The binder covers a mixed surface on its target, a gamma-glutamylcyclotransferase-like protein from Ptychodera flava. The target's C-terminal helix offers leucine and isoleucine side chains, while neighboring helices and a long loop add polar groups, charges and exposed backbone.

Target sequence: MSSTLFFGYSTTLLDERVFEIVPTAKFRTIAKLQNHKLVFNDAANYESPWHGATANIVPCDGEEVWGVVYETEQPNIGVLEKHLVGERGIYVAHGVMVTTPKGKMLTCTCLKLRDPLPLEGVPSPQYLSVLIAGAVQKNLPKDYIAKLKSSKHNSYDGKIGISEKILLASI

Starting minibinder, 68 residues in three helices: MSDEEEAQLGLIRLLAKAWGVELSEKTIEELKEIVRKKVASEDEEEKKKYSQEIIKIMYELREVAEKQ

Modelled complex:
Amino acid sequence: MSSTLFFGYSTTLLDERVFEIVPTAKFRTIAKLQNHKLVFNDAANYESPWHGATANIVPCDGEEVWGVVYETEQPNIGVLEKHLVGERGIYVAHGVMVTTPKGKMLTCTCLKLRDPLPLEGVPSPQYLSVLIAGAVQKNLPKDYIAKLKSSKHNSYDGKIGISEKILLASI
Amino acid sequence: MSDEEEAQLGLIRLLAKAWGVELSEKTIEELKEIVRKKVASEDEEEKKKYSQEIIKIMYELREVAEKQ
Repeated sequence: MSSTLFFGYSTTLLDERVFEIVPTAKFRTIAKLQNHKLVFNDAANYESPWHGATANIVPCDGEEVWGVVYETEQPNIGVLEKHLVGERGIYVAHGVMVTTPKGKMLTCTCLKLRDPLPLEGVPSPQYLSVLIAGAVQKNLPKDYIAKLKSSKHNSYDGKIGISEKILLASI
Repeated sequence: MSDEEEAQLGLIRLLAKAWGVELSEKTIEELKEIVRKKVASEDEEEKKKYSQEIIKIMYELREVAEKQ
């Protein structure tokens, strides 16, 4: 099985989430994706098990998205694709070049929303909490963490499937 | 309560539900106060201590419930 680098900027910021999906993944470093911004989108004709919009990246000059680089086997990208929102084909593999804090460039695969014109939306508080927990766990820049914490959420308070490990890590 | 405080309490309630633990009104108010302190803190190490305090309370409640 060939090895590859995965760049996670969503719930995959949190080790507990990544290892739940791909137990053999290995943390490598944090990194930033330049000239992109983090947004929250709804996928057309799809109701996410997160009960709200989910993270996506879009080109935006001068902006950056912070995330985590994991080393994993190439077939596990497909496992991540299936499990991020519970259905294959909503997110698709996309090649990106990311920069570590020390300036090293890494070629990674990430997952971004397949729709060319995704709908702008608002995440559930549970989804947002997992992103924030991951950002804090990885000691991402304080300004970036503050930006995540300022995000609006839809106040969803119903049932949602989050594992015990992720709940404990997000509290 | 702020959006961040509400989100944290939401996770606590989900954990209680997953463990089959009922949260008394007294316990909910105690947890709310710790969440407020956590969210208000500007020190990440202090925030971790509040999170650990919350989780300790949740484990203690689970232990009591399992003995009954």

Residues mentioned with numbers above 100 belong to the target, and the rest to the binder. Helix 1 makes most of the starting contacts, from D3 and E4 beside the target's H153 and K149 to W19 against E164 and L168. Side chains from all three helices gather around I171, the target's last residue.

Every structure and outcome here is computed, so each verdict on binding is a model's prediction and not a measurement. Each step alters the running best, and its substitutions are kept only if the variant scores above it.

## Step 1: D3L and A7W

D3L and A7W, early in helix 1, give a poorer predicted binder than the starting design. L3 lies against K149, giving up the aspartate's contact and backbone hydrogen bond with H153. Where A7 touched P125, tryptophan reaches S129, I132 and K149. L11 also loses Q126 and L14 loses I160, so the added bulk may unsettle the helix farther along.

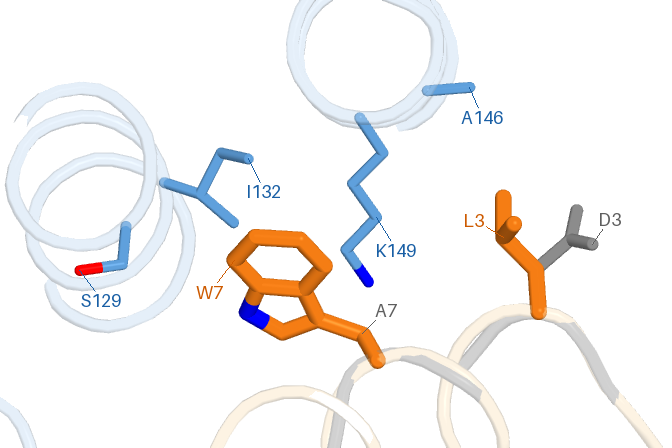
A7W and D3L near S129, I132 and K149, with the old binder laid onto the new pose, old side chains in gray, new ones in orange and target residues in blue. Each close-up shows one of several predicted models, with close polar atoms joined by dashes; the text counts only contacts that most of the models share.

## Step 2: Q8F, I12T and E44K

Q8F and I12T in helix 1, with E44K in helix 3, are predicted to weaken binding sharply. Q8 had hydrogen-bonded to the backbone of S170, both Q8 and I12 lay against I171, and E44 only grazed V136. The variant cannot be placed reliably. Phenylalanine's side chain cannot make glutamine's hydrogen bond, but any of the substitutions could be responsible.

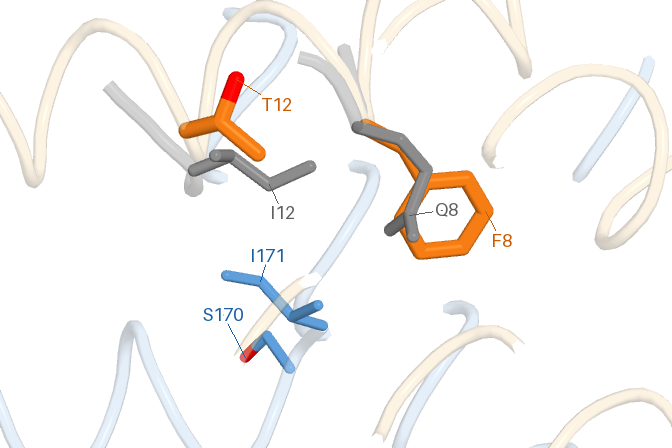
Q8F and I12T beside the target's S170 and I171.

## Step 3: E44L

On its own, E44L scores below the starting design. The glutamate brushed V136, and leucine does little more, skimming V136 and N139. Over in helix 1, D3 loses its backbone hydrogen bond to H153. The local contacts do not explain the decline.

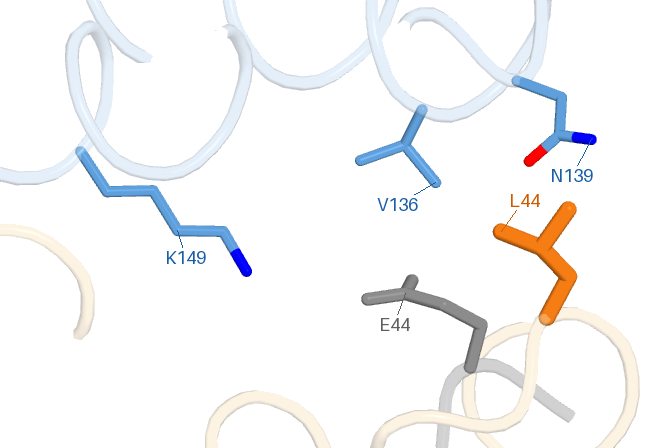
E44L with the target's V136, N139 and K149.

## Step 4: A18Q

A18Q, late in helix 1, makes a far better predicted binder and becomes the running best. Alanine had no consistent partner, whereas glutamine reaches the target's loop and hydrogen-bonds to the backbone of I162. The longer, polar side chain probably fastens this end of the helix, outweighing the loss of contact between I12 and I171.

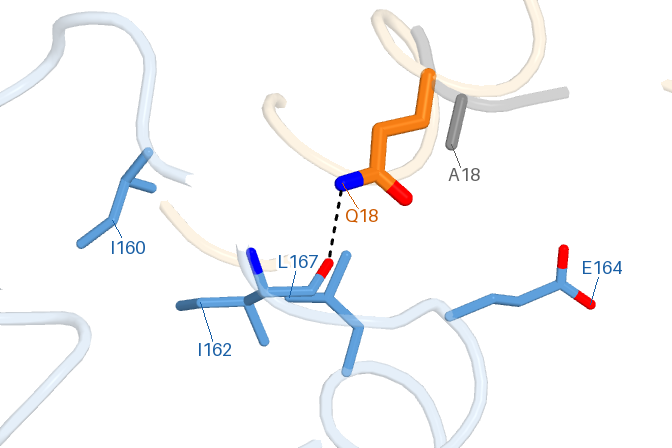
A18Q among the target's I160, I162, E164 and L167.

## Step 5: D3E and L11Q

Together, D3E and L11Q in helix 1 score far below the running best. E3 hydrogen-bonds to H153 but lacks the aspartate's packing and backbone bond there. Q11 keeps leucine's contacts with Q126, S129 and S170 and adds a hydrogen bond to S170, while letting go of the hydrophobic L167 and I171. This pairing cannot show which loss matters.

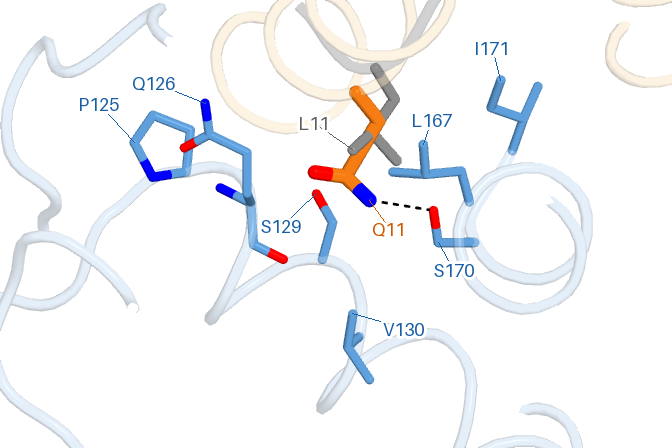
L11Q with the target's Q126, S129, L167, S170 and I171.

## Step 6: K38I and I54A

K38I in helix 2 and I54A in helix 3 are predicted to weaken binding. K38 had hydrogen-bonded to the backbone of I171, and I54 had rested against that same residue. Neither replacement keeps hold of the target. Although I12 regains its contact with I171, the grip on the target's tail is probably looser.

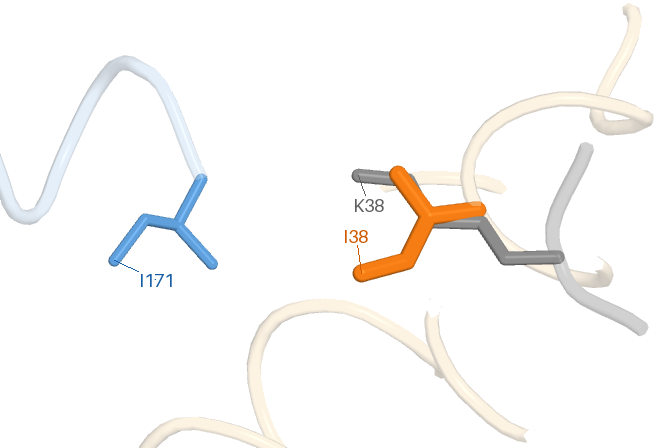
K38I beside the target's I171.

## Step 7: L15K

L15K yields a much poorer predicted binder. The leucine, in helix 1, sat against L167 and I171, and with lysine there the model finds no dependable arrangement of the complex. A likely reason is the cost of taking a charged group out of water and pressing it against hydrophobic side chains.

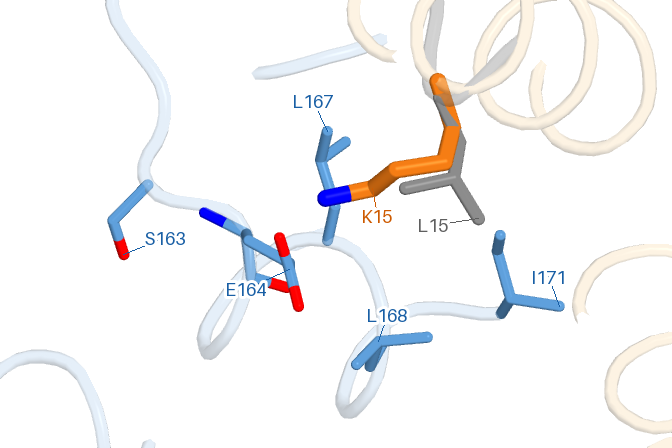
L15K laid onto the earlier design's pose, near the target's E164, L167, L168 and I171.

## Step 8: L11Q

L11Q, this time alone, scores about level with the running best and is not kept. The binder shifts, and glutamine trades leucine's broad packing for contact with A133 and a hydrogen bond to S170. D3 leaves H153, and both D3 and E6 form salt bridges with K149, which may compensate. The large drop in step 5 thus seems to require D3E, alone or combined with L11Q.

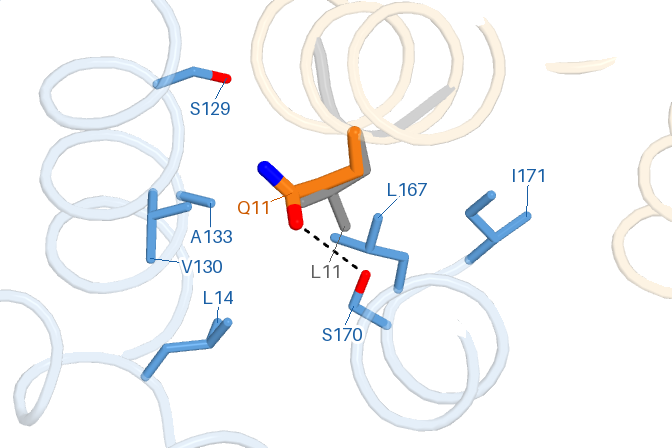
L11Q near the target's S129, A133 and S170, with the old binder laid onto the new pose.

## Step 9: L14A and Q52A

L14A in helix 1 and Q52A in helix 3 are predicted to strengthen binding, and both join A18Q in the running best. L14 touched I160 and L167, while alanine touches Q126 and I160. E6 gains a hydrogen bond to H153 and A7 a backbone bond to S129, though K38 loses its bond to I171. A smaller side chain may let helix 1 settle more comfortably. Position 52 has no lasting contact before or after, but its share is not tested separately.

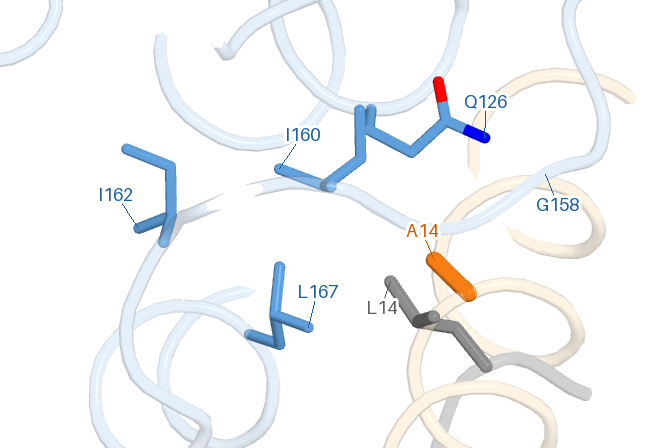
L14A with the target's Q126, I160 and L167.

## Step 10: E6A and K17G

With E6A and K17G, toward opposite ends of helix 1, the design scores far below the running best. Alanine loses E6's hydrogen bond to H153, and glycine abandons K17's contacts with the loop at D157, G158 and K159. Glycine also tends to destabilize helices, so lost contacts and added flexibility may both contribute.

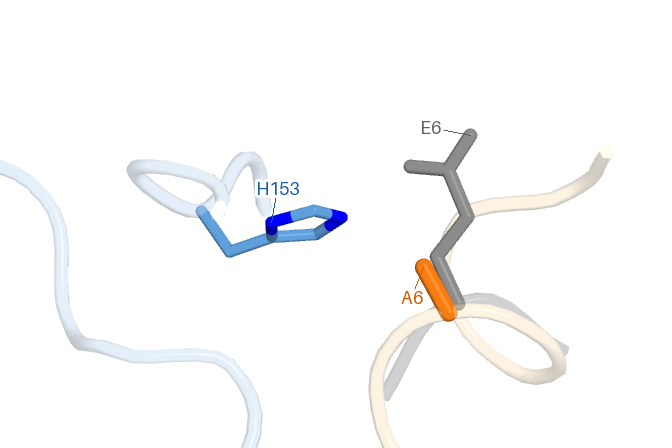
E6A beside the target's H153.

## Step 11: K38E

The charge reversal K38E in helix 2 gives a poorer predicted binder. Lysine was only brushing I171, and glutamate has no regular contact at all. Q8 also loses its hold on S170 and I171. Since the target's chain ends at I171, the new negative charge may be repelled by the terminal carboxylate.

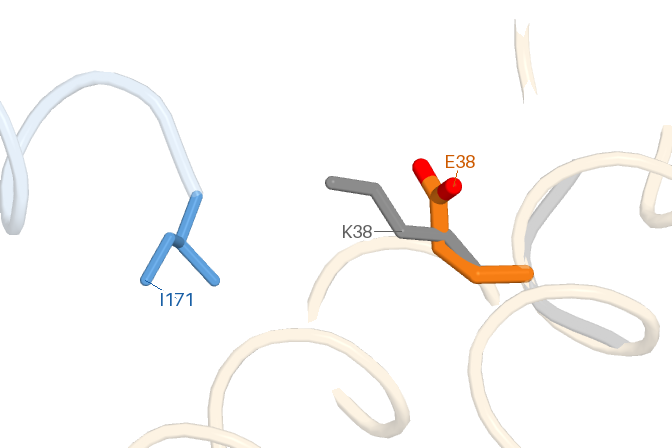
K38E near the target's I171.

## Step 12: I12F, K17H and R62H

I12F and K17H in helix 1, plus R62H in helix 3, are predicted to weaken binding. Phenylalanine meets I171 more fully than isoleucine did. However, H17 only skims the loop that lysine lay along, and H62 loses arginine's salt bridge with E164. Histidine is shorter than either and mostly uncharged, which may explain those lost contacts.

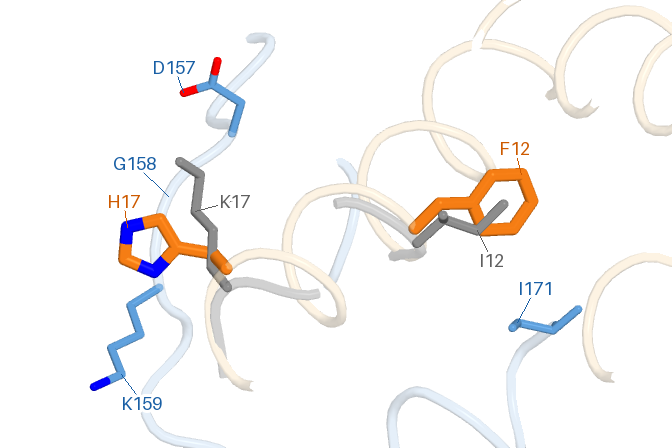
K17H and I12F with the target's D157, G158, K159 and I171.

## Step 13: E4Q and I12F

Pairing E4Q with I12F in helix 1 scores below the running best. Neutral Q4 still touches K149 but cannot keep glutamate's salt bridge. F12 again lies against I171, while S51 loses its hydrogen bond to that residue's backbone and W19 parts from L168. Extra packing at position 12 brings no net gain in either combination, though I12F is never tried alone.

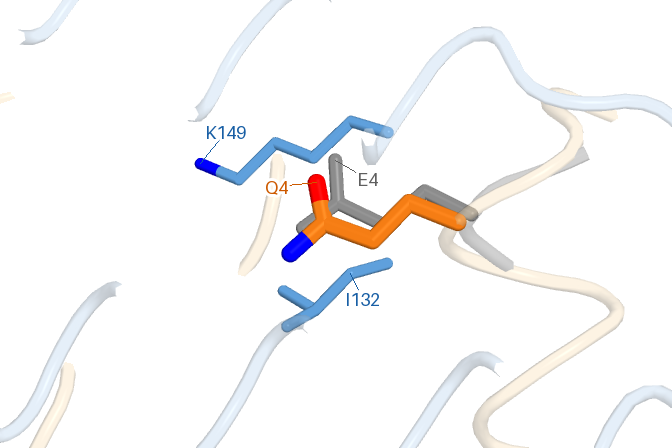
E4Q with the target's I132 and K149.

## Step 14: K17L, W19F and E63D

K17L and W19F in helix 1, with E63D in helix 3, make a better predicted binder, and all three pass into the running best. L17 keeps lysine's contact with D157 and swaps G158 and K159 for Q126. F19 stays against E164 without tryptophan's hydrogen bond or its contact with L168. Position 63 remains out of steady contact.

The binder also shifts: D3 and E6 form salt bridges with K149, E4 moves from K149 to V136, and E6 gives up its bond to H153. The gain may come from this new seating, and no single substitution can claim it.

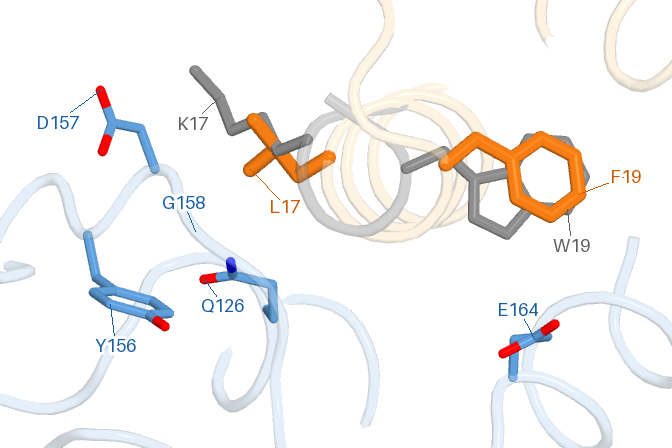
K17L and W19F near the target's Q126, D157 and E164, with the old binder laid onto the new pose.

## Step 15: L11W and K38V

L11W in helix 1 and K38V in helix 2 are predicted to weaken binding greatly. L11 was tucked against A133, S170 and I171, and K38 had recovered its hydrogen bond to the I171 backbone. The variant's placement is too uncertain to read contacts from. Tryptophan may be too large for the space, and valine's side chain cannot replace lysine's bond.

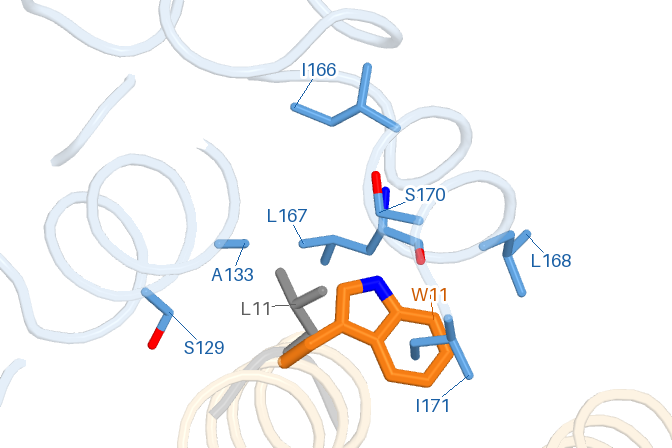
L11W laid onto the earlier design's pose, among the target's S129, A133, S170 and I171.

## Step 16: A14S

A14S leaves predicted binding essentially unchanged, so the running best keeps alanine. Serine preserves this helix 1 position's contacts with Q126 and L167 and adds a hydrogen bond to S129. That bond may only repay the cost of pulling the hydroxyl away from water.

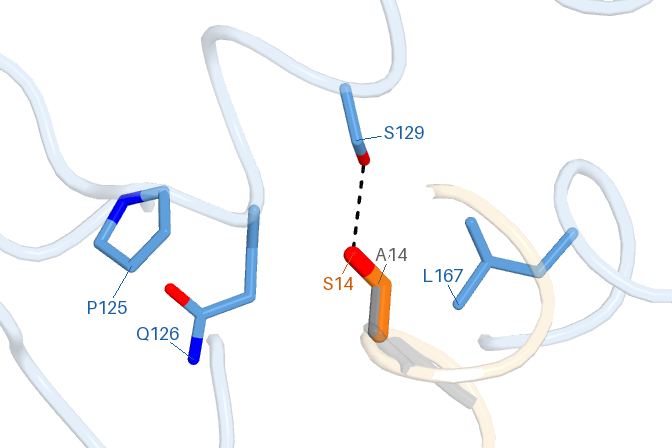
A14S with the target's Q126, S129 and L167.

## Step 17: E6L and Q8M

The helix 1 pair E6L and Q8M scores below the running best. Leucine merely grazes K149, where glutamate made a salt bridge. Methionine keeps Q8's contact with I171 but not its hydrogen bond to the S170 backbone. Each substitution removes a polar interaction, apparently without enough new packing in return.

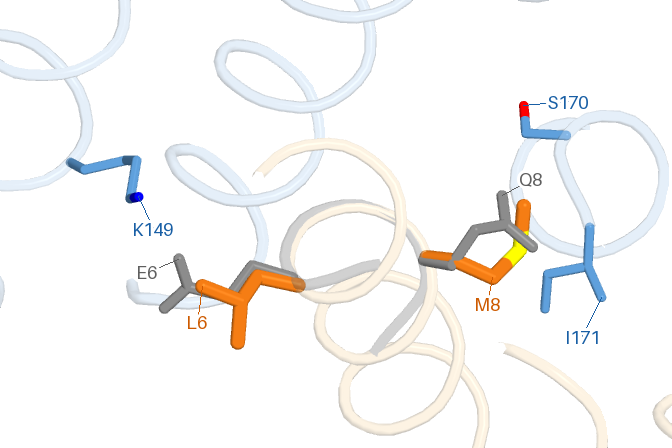
Q8M and E6L with the target's K149, S170 and I171.

## Step 18: L11F, L17F and Y59E

L11F and L17F in helix 1, with Y59E in helix 3, produce a far poorer predicted binder. The binder moves, with F11 leaving A133 and S170 for Q126, S129 and L167, and F17 sliding from Q126 and D157 to G158 and K159. E59 hardly reaches L168, where tyrosine had rested. E4 replaces D3 and E6 as the partner of K149. The larger rings may displace helix 1, but the lost tyrosine could matter as much.

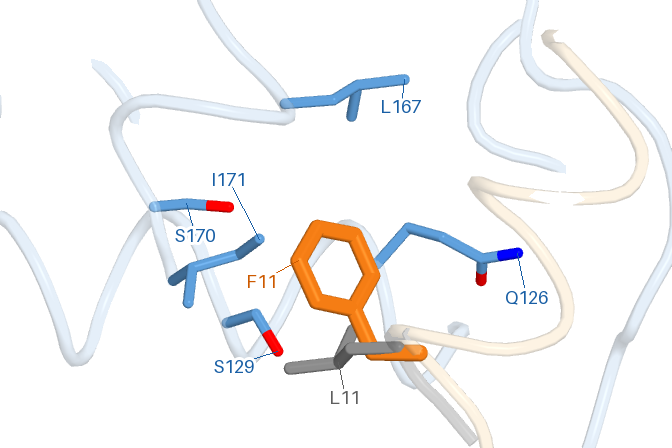
L11F near the target's Q126, S129, L167 and I171, with the old binder laid onto the new pose.

## Step 19: L11S, A14G and Q18R

L11S, A14G and Q18R, all in helix 1, are predicted to weaken binding. S11 loses A133 but hydrogen-bonds to S129 and S170, while G14 leaves Q126 and scarcely meets L167. R18 bonds to the backbone of I162, whereas Q18 was by now bonding to that of I160. The binder shifts, again trading the D3 and E6 salt bridges for one from E4. The new hydrogen bonds may not make up for thinner packing.

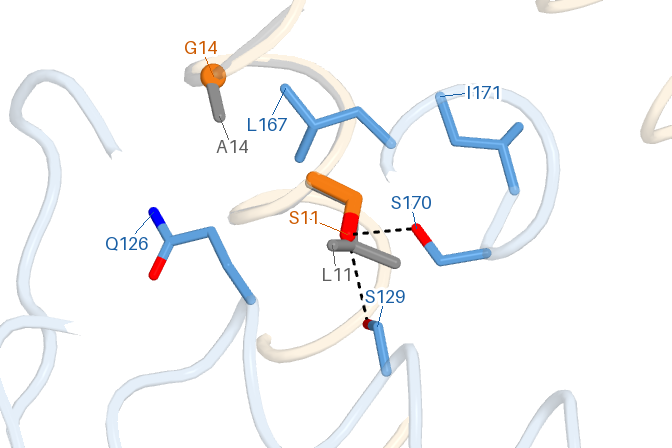
L11S and A14G near the target's S129, L167 and S170, with the old binder laid onto the new pose.

## What this target wants

The best design overall comes from step 14 and carries L14A, K17L, A18Q, W19F, Q52A and E63D. It is a far better predicted binder than the start, with a confidently modelled interface.

Final sequence: MSDEEEAQLGLIRALALQFGVELSEKTIEELKEIVRKKVASEDEEEKKKYSAEIIKIMYELRDVAEKQ

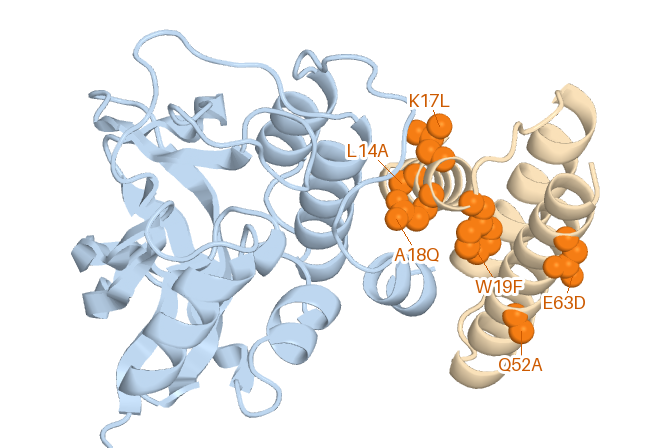
The whole final complex, with the target in pale blue, the binder in pale orange and side chains that differ from the start as orange spheres.

The predictions favor hydrophobic cover for the target's C-terminal stretch. L15 lies against L167, L168 and I171, supported by L11, I12 and I54 at I171 and by I55 and Y59 at L168. Position 11 appears to suit a medium-sized side chain, either leucine or glutamine, and position 14 a small one, either alanine or serine. L17 and F19 are favored as part of a joint change.

Around that core, the predictions favor polar side chains that reach the target's backbone. Glutamine at 18, bonding to the loop at I160 or I162, is the only gain traced to a single substitution. Q8 bonds to S170, K38 and S51 bond to I171, and acidic residues early in helix 1 pair with K149.

The clearest things to avoid, each tested alone, are lysine at 15, glutamate at 38 and leucine at 44. With less certainty, since the evidence comes from combined substitutions, the predictions also disfavor aromatic rings at 11 or 12, glycine at 14 or 17, and nonpolar replacements for D3, E6, Q8 and K38.